# Mutating a minibinder against an FHA domain-containing protein

The target was an FHA domain-containing protein from Pseudomonadota.

Target sequence: MALTDVQKADVDAPYIDGELIPVPAAAGELIPAGTIVCINADGLAVGGQVAPDLVYAGRAEERADNTGGGNGDIPVLVRRHKAFRWANDGTVTQAALGKRIFILDNRTLTNAAGIDDTTHSPSGVVVMLASDGVWTE

Starting binder: SLFERFRREMERLLNDAVREERRRDDDDSRRRVYFLRQTAELLINMGQNAARRYAGDPARFERNSRHFVRVFERIIDD

Predicted structure:
Amino acid sequence: MALTDVQKADVDAPYIDGELIPVPAAAGELIPAGTIVCINADGLAVGGQVAPDLVYAGRAEERADNTGGGNGDIPVLVRRHKAFRWANDGTVTQAALGKRIFILDNRTLTNAAGIDDTTHSPSGVVVMLASDGVWTE
Amino acid sequence: SLFERFRREMERLLNDAVREERRRDDDDSRRRVYFLRQTAELLINMGQNAARRYAGDPARFERNSRHFVRVFERIIDD
């Protein structure tokens, strides 16, 4: 398979070191500071919750109150590229290291038997289990 | 208008941040300038939509616009 002339050229796929991005909030959402932020199918920020098909985005850097508002009326400031500690519902063990587990609420993760991606949304990747929680990135 | 005041404040923040970033004058600063411009454009577009939605509720728009400004300030400081 041969490359075209354009495809043979080097390109600068730019990058940044910053960790914060704004994600438009879904209608009616209240996202407290320090909580799990997910992105729904429409590309809007929602809080971590029991639902399938959400994409883990990061941690809310500050409170975003879209109560009574429509889609995208305010941004959620999401911090990424860090390991964050979430509460363990008691089911997450060392065996979860290196894996994505599941979001139980806006601050709690679970790896309980019978839970999968048909009912819950995947977390970040587990990087450390501690006595006080589960660290993911 | 309230939207125009918001937009000018966002542009002022962007211009100040761009000036500060260009002090370093390297590839990282140029990439960051590009990112900040795109971020400002996104936030201004969201604010324009909010201004239309809340044309009859200037207090709500003013609260929302302060939130946009604070978010951009935090991204600039990141």
């Amino acid at each position: 398979m041969a490359l075209t002339d354009v495809q043979k050229a080097d390109v600068d796929a730019p990058y940044i070191d910053g960790e914060l991005i704004p994600v438009p909030a879904a209608a009616g959402e209240l996202i407290p500071a320090g909580t799990i932020v997910c992105i729904n199918a429409d590309g809007l920020a929602v809080g971590g919750q029991v639902a399938p098909d959400l994409v883990y985005a990061g941690r809310a850097e500050e409170r975003a109150d879209n109560t009574g508002g429509g889609n995208g009326d305010i941004p959620v400031l999401v911090r990424r590229h860090k390991a964050f500690r979430w509460a363990n519902d008691g089911t997450v063990t060392q065996a979860a290291l290196g894996k994505r587990i599941f979001i139980l609420d806006n601050r709690t993760l679970t790896n309980a038997a019978g839970i999968d991606d048909t009912t819950h949304s995947p977390s970040g990747v587990v990087v450390m289990l501690a006595s006080d929680g589960v660290w993911t990135e | 208008s309230l939207f125009e005041r918001f937009r000018r404040e966002m542009e002022r923040l962007l211009n100040d941040a761009v000036r500060e970033e260009r002090r370093r004058d390297d590839d990282d600063s140029r990439r960051r300038v590009y990112f900040l411009r795109q971020t400002a454009e996104l936030l201004i577009n969201m604010g324009q939509n909010a201004a239309r939605r809340y044309a009859g509720d200037p207090a709500r728009f003013e609260r929302n616009s302060r939130h946009f400004v604070r978010v951009f300030e935090r991204i600039i400081d990141d």

All structures and changes in binding described here were computed, not measured.

## 1. Leu43→Tyr + Tyr54→Thr + Arg70→Tyr

Leu43→Tyr + Tyr54→Thr + Arg70→Tyr was predicted to be strongly deleterious relative to the starting design. In helix 2, Leu43 had rested on the target's Pro22 and Pro75, and Tyr54 had hydrogen-bonded to its Asp73; in helix 3, Arg70 had paired with its Glu62. The mutant could not be placed reliably, so its contacts were unknown.

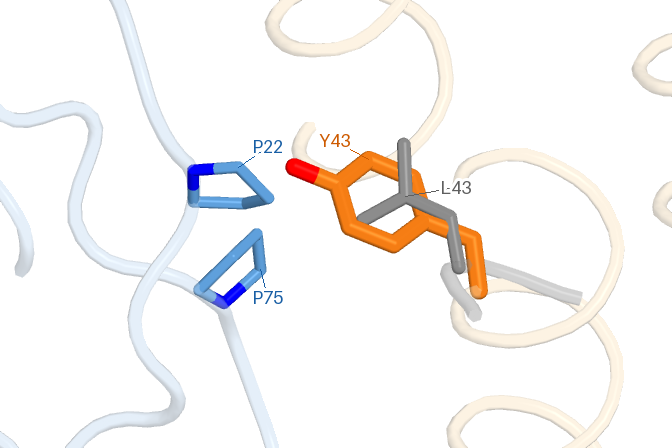
Leu43→Tyr is shown with the old side chain in gray, the new one in orange, and target Pro22 and Pro75 in blue. The close-ups each come from a single predicted structure, whose polar contacts are dashed; the description keeps to bonds found in a majority of the models.

## 2. Phe68→Leu + Arg70→Asn + Asp78→Arg

The predicted effect of Phe68→Leu + Arg70→Asn + Asp78→Arg was negative. The binder's terminal Asp78 had hydrogen-bonded to the backbone of target Glu19 and Leu20 and formed a salt bridge with Arg79; the oppositely charged arginine did neither. Leu68 covered less of the target than phenylalanine, and Asn70 replaced the salt bridge to target Glu62 with a hydrogen bond.

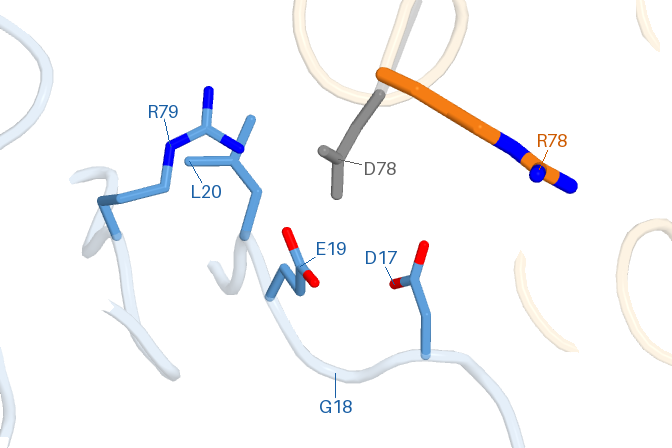
Asp78→Arg is shown with target Asp17, Gly18, Glu19, Leu20 and Arg79.

## 3. Thr39→Met + Leu43→Lys

Thr39→Met + Leu43→Lys was expected to reduce affinity sharply. Both helix 2 residues had touched target Pro22. Placing a charged lysine against nonpolar proline rings may have been costly, but no dependable model of the complex emerged to check this.

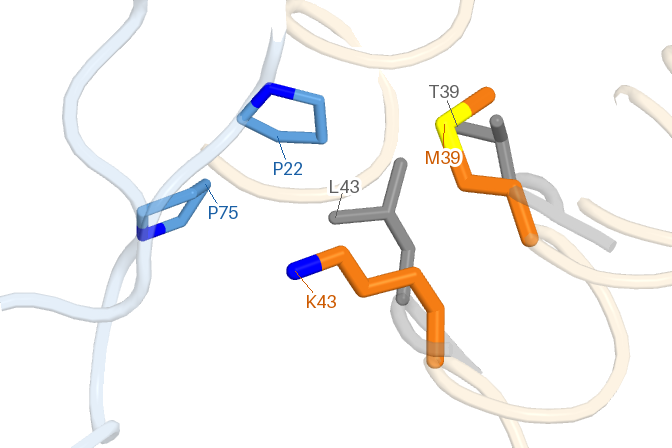
Leu43→Lys + Thr39→Met is shown with target Pro22 and Pro75.

## 4. Arg32→Thr + Arg60→Leu + Ile75→Leu

Arg32→Thr + Arg60→Leu + Ile75→Leu was expected to hurt. Arg32 had only grazed the target, but in helix 3 Leu60 could not reproduce arginine's hydrogen bond to the backbone of target Thr67. Leu75 added contact with target Leu20, and new polar contacts appeared elsewhere, apparently without offsetting that loss and the reduced packing on target Pro22 and Asp73.

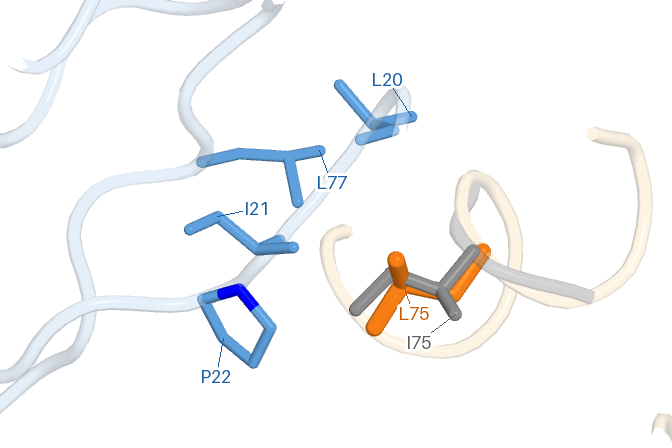
Ile75→Leu is shown with target Leu20, Ile21, Pro22 and Leu77.

## 5. Leu43→Trp + Arg60→Ala + Arg74→Glu

For Leu43→Trp + Arg60→Ala + Arg74→Glu, the predicted effect was strongly negative. The binding mode was uncertain, leaving only the old contacts to reason from. Arg74 had formed salt bridges with target Glu61 and Glu62, which would probably repel a glutamate. Alanine removed the side chain that bonded to target Thr67, and tryptophan may have crowded the target's prolines.

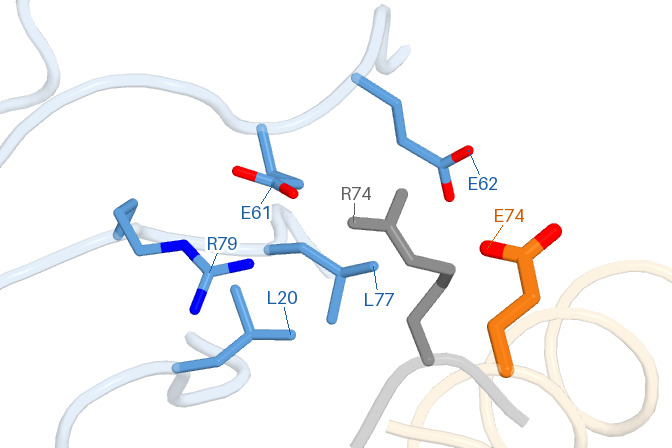
Arg74→Glu is shown with target Leu20, Glu61, Glu62, Leu77 and Arg79.

## 6. Ala50→Asn + Ile75→Met

Ala50→Asn + Ile75→Met was expected to enhance affinity, and this design replaced the start as the current lead. In helix 2, Ala50 had hardly reached target Asp73, whereas the asparagine amide hydrogen-bonded to its backbone. The longer Met75 kept target Pro22 and Leu77 and extended to Leu20. Either gain could have outweighed the packing that helix 2 lost on target Pro22 and Gly72.

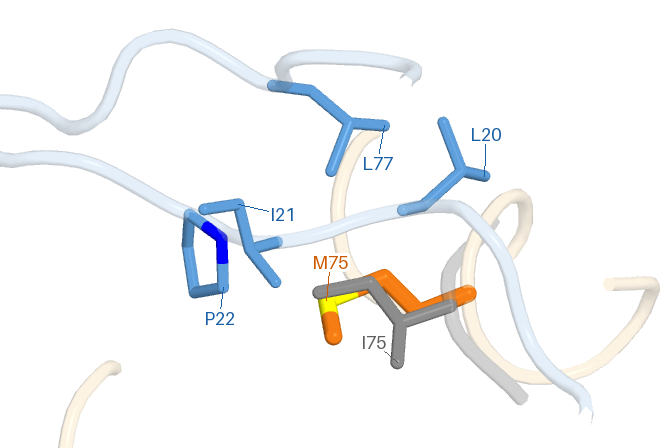
Ile75→Met is shown with target Leu20, Ile21, Pro22 and Leu77.

## 7. Arg32→Glu + Arg60→Glu

Two charge reversals, Arg32→Glu + Arg60→Glu, were predicted to be highly deleterious. Position 32 merely brushed target Ile16 before and after. Glu60 lost the hydrogen bond to target Thr67 and put negative charge near an acidic loop, making it the likelier cause, although binder Asp78 also lost contact with target Gly18 and Glu19.

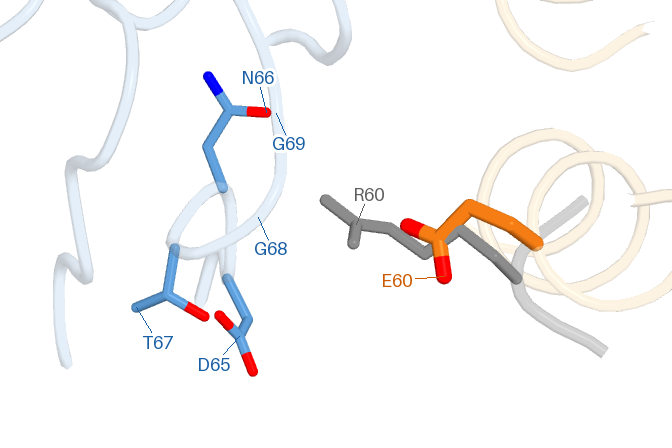
Arg60→Glu is shown with target Asp65, Asn66, Thr67, Gly68 and Gly69.

## 8. Arg31→Trp + Arg74→Thr

Arg31→Trp + Arg74→Thr was predicted to be neutral and was not kept. Trp31 lay against target Pro14 and gave up a salt bridge to Asp12, which binder Arg30 took over. Thr74 lost both of arginine's salt bridges but hydrogen-bonded to target Glu62, still touched Leu77, and removed a positive charge near Arg79. These exchanges may have roughly cancelled.

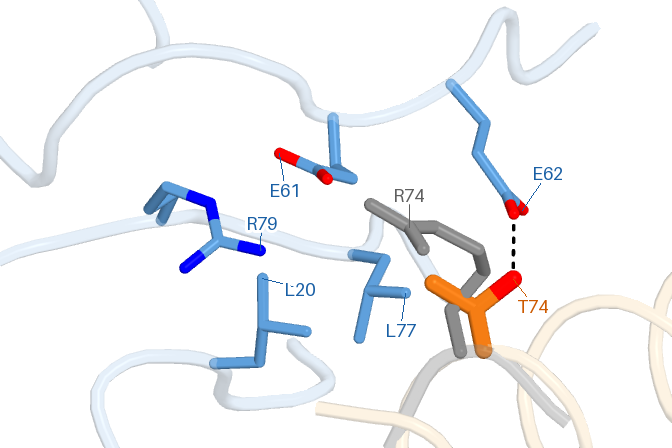
Arg74→Thr is shown with target Leu20, Glu61, Glu62, Leu77 and Arg79.

## 9. Phe68→Ile + Met75→Ile

Phe68→Ile + Met75→Ile was expected to help, and the design became the current lead, retaining Asn50 while restoring the original residue at 75. Phe68 had sat against target Ile74 and Pro75, whereas Ile68 only skimmed the surface. Ile75 held target Pro22 and Leu77 but released Leu20. With less packing at both positions, the contacts did not explain the gain.

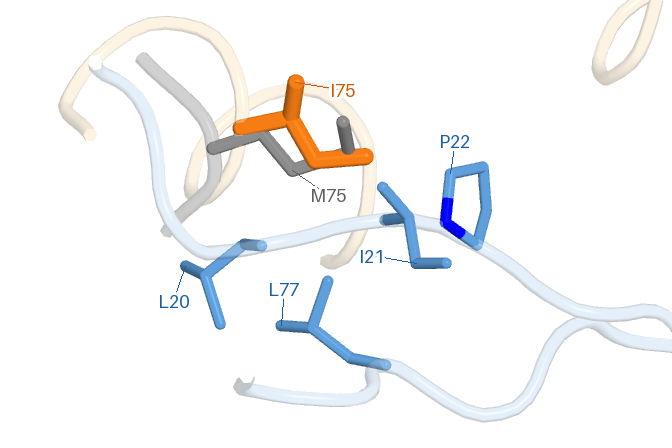
Met75→Ile is shown with target Leu20, Ile21, Pro22 and Leu77.

## 10. Arg7→Glu + Arg31→Glu + Tyr34→Glu

The predicted effect of Arg7→Glu + Arg31→Glu + Tyr34→Glu was positive, and all three mutations entered the current lead. Position 7 in helix 1 and position 34 in helix 2 made no lasting target contact in either form. Glu31 kept target Pro14 but lost Tyr15 and the Asp12 salt bridge. No new contact accounted for the result; a better charge balance on the arginine-rich binder was one possibility.

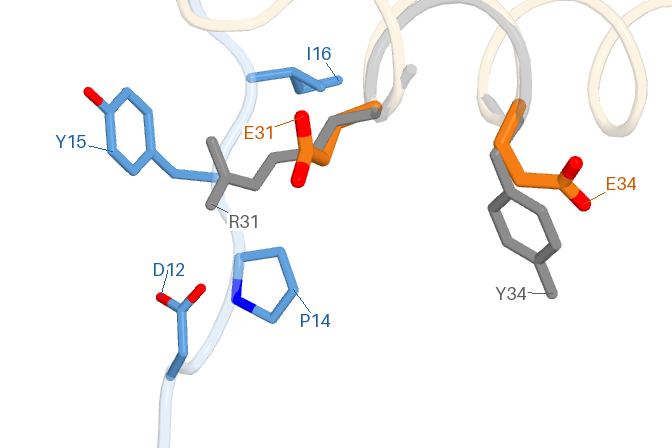
Arg31→Glu + Tyr34→Glu is shown with target Asp12, Pro14, Tyr15 and Ile16.

## 11. Glu31→Asp + Arg63→His + Asn64→Arg

Glu31→Asp + Arg63→His + Asn64→Arg was expected to reduce affinity. Asp31 still touched target Pro14, and Arg64 gained a salt bridge to target Asp73. However, His63 lost the hydrogen bond to the backbone of target Asp65, and binder Arg60 let go of target Thr67. The new ion pair may not have made up for those two bonds.

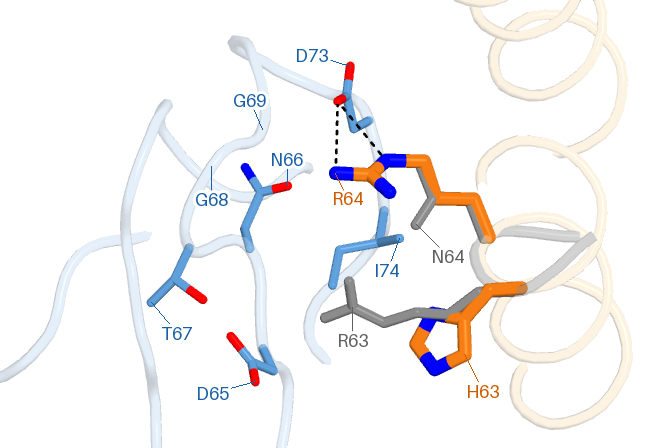
Asn64→Arg + Arg63→His is shown with target Asp65 through Gly69, Asp73 and Ile74.

## 12. Asp28→Lys + Leu42→Arg + Arg70→Leu

Asp28→Lys + Leu42→Arg + Arg70→Leu was expected to leave affinity about unchanged, so the current lead stood. In the binder's loop, Lys28 exchanged a backbone hydrogen bond to target Asp17 for packing on Tyr15, while Arg42 lost a marginal contact with target Pro22. Leu70 gave up the salt bridge to target Glu62, a loss perhaps balanced by relief of the repulsion between binder Asp28 and target Asp17.

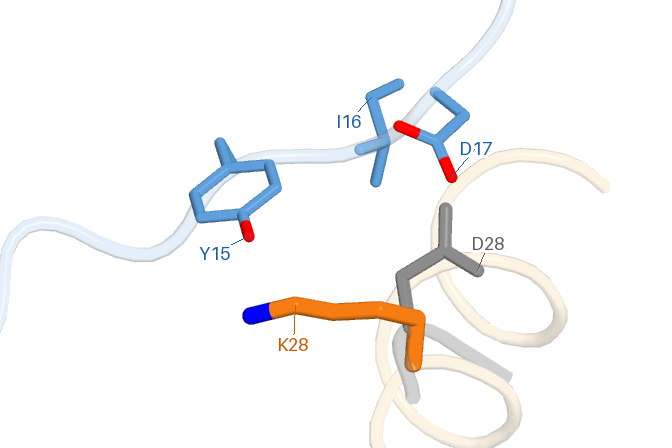
Asp28→Lys is shown with target Tyr15, Ile16 and Asp17.

## 13. Arg53→Lys + Asp78→Gly

Arg53→Lys + Asp78→Gly was predicted to be deleterious. Lys53 preserved the salt bridge from helix 2 to target Asp73, though not the packing against it. Gly78 lost the hydrogen bonds to the backbone of target Glu19 and Leu20 and the pairing with Arg79. As in design 2, this suggested that the aspartate mattered, although it was never changed alone.

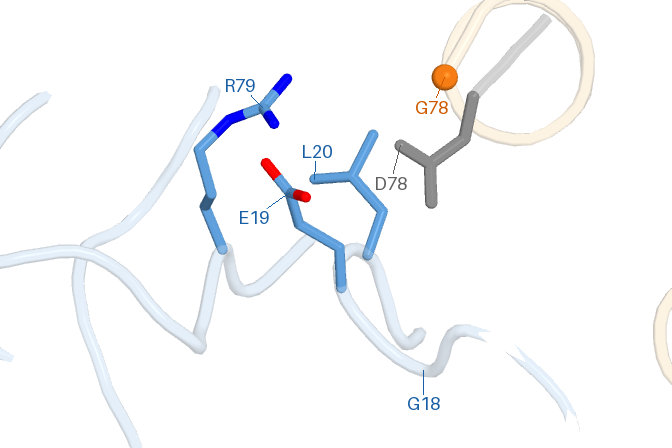
Asp78→Gly is shown with target Gly18, Glu19, Leu20 and Arg79.

## 14. Asp28→Met + Leu42→Phe

With Asp28→Met + Leu42→Phe, the predicted effect was neutral, and neither mutation was carried forward. Met28 lay along target Tyr15, Ile16 and Asp17, and Phe42 reached target Pro22 and Pro24. The extra nonpolar contact may only have compensated for the lost hydrogen bond to target Asp17.

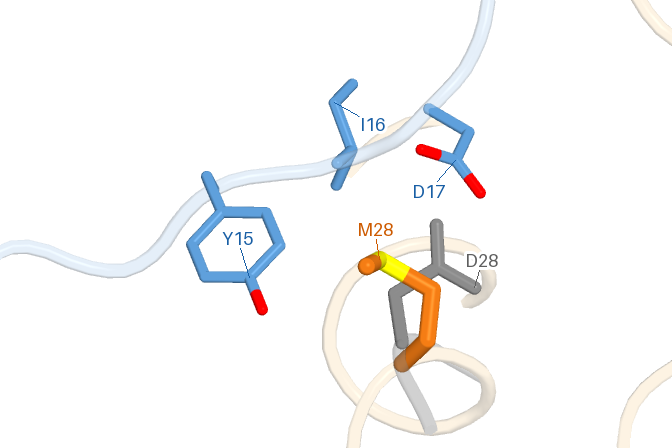
Asp28→Met is shown with target Tyr15, Ile16 and Asp17.

## 15. Arg63→Met + Asn64→Ile + Ile75→Thr

Arg63→Met + Asn64→Ile + Ile75→Thr was expected to hurt badly. Ile64 kept contact with target Ile74, but Met63 lost the hydrogen bond to target Asp65. The smaller, polar Thr75 scarcely reached the hydrophobic patch formed by target Leu20, Pro22 and Leu77. Helix 3 had probably loosened at two separate points.

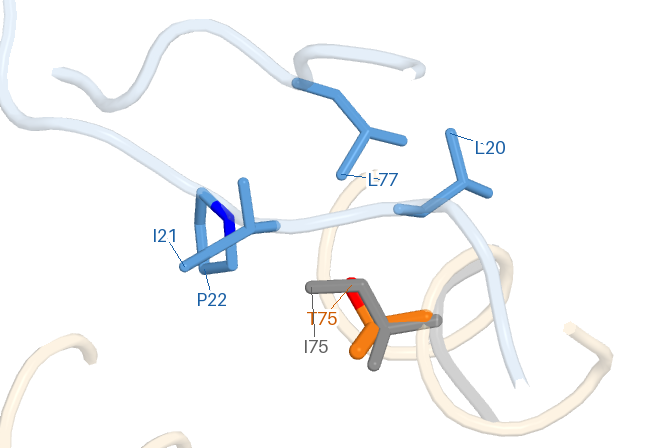
Ile75→Thr is shown with target Leu20, Ile21, Pro22 and Leu77.

## 16. Glu31→Arg + Arg32→Ile + Ile68→Met

Glu31→Arg + Arg32→Ile + Ile68→Met was expected to reduce affinity greatly. Arg31 regained target Tyr15 and the Asp12 salt bridge, Ile32 stayed peripheral, and Met68 settled against target Pro75. These contacts did not explain the drop, though two of the mutations replaced residues introduced in designs 9 and 10.

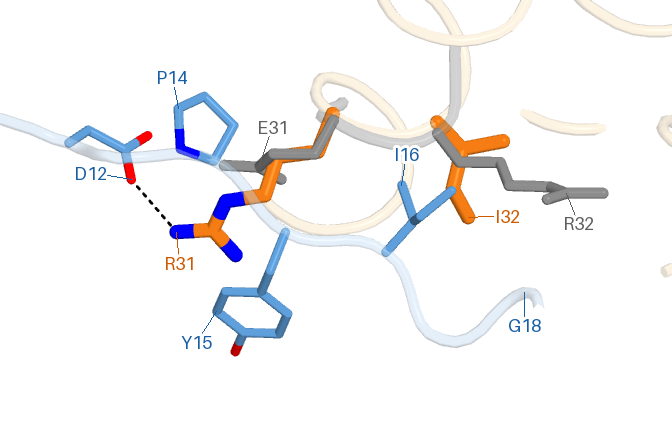
Glu31→Arg + Arg32→Ile is shown with target Asp12, Pro14, Tyr15, Ile16 and Gly18.

## The best design and what the predictions favor

Design 10 was the best overall. It carried Arg7→Glu + Arg31→Glu + Tyr34→Glu + Ala50→Asn + Phe68→Ile, which together were expected to enhance affinity greatly over the start, and its interface was modelled with confidence.

Final sequence: SLFERFEREMERLLNDAVREERRRDDDDSRERVEFLRQTAELLINMGQNNARRYAGDPARFERNSRHIVRVFERIIDD

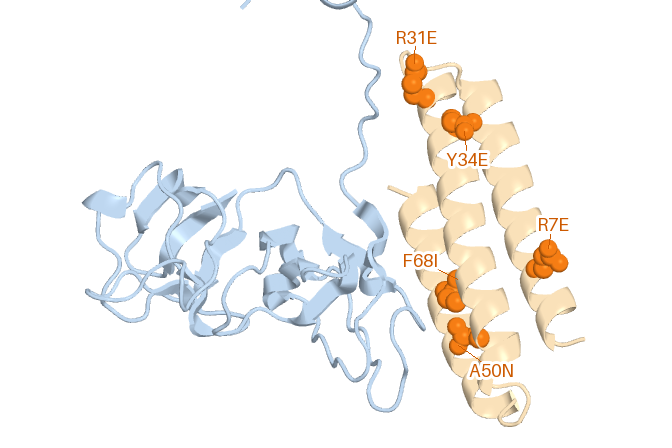
The whole final complex is shown with the target in pale blue, the binder in pale orange, and side chains that differ from the start as orange spheres.

The predictions favored a largely aliphatic center, with binder Leu43, Met46, Val71 and Ile75 joining His67 over target Pro22, Pro24, Ile74, Pro75 and Leu77. Around it, they favored polar side chains, many able to reach the target's backbone: Asn50, Arg53 and Tyr54 at target Asp73, Arg60 and Arg63 at target Thr67 and Asp65, and an acidic Asp78 at target Glu19, Leu20 and Arg79. Isoleucine at binder position 68 and glutamates at 7, 31 and 34 were also part of the preferred design, for reasons the contacts left open.

Because mutations always came in groups, what to avoid remained an inference. The predictions disfavored designs with an aromatic or lysine at binder position 43, glutamate at 74, threonine at 75, or any tested replacement of Arg32, Arg60, Arg63, Asn64 or Asp78. Positions 28 and 42 tolerated change, and the salt bridges of either Arg70 or Arg74 could be given up in some combinations. Adding contacts did not reliably improve predicted binding.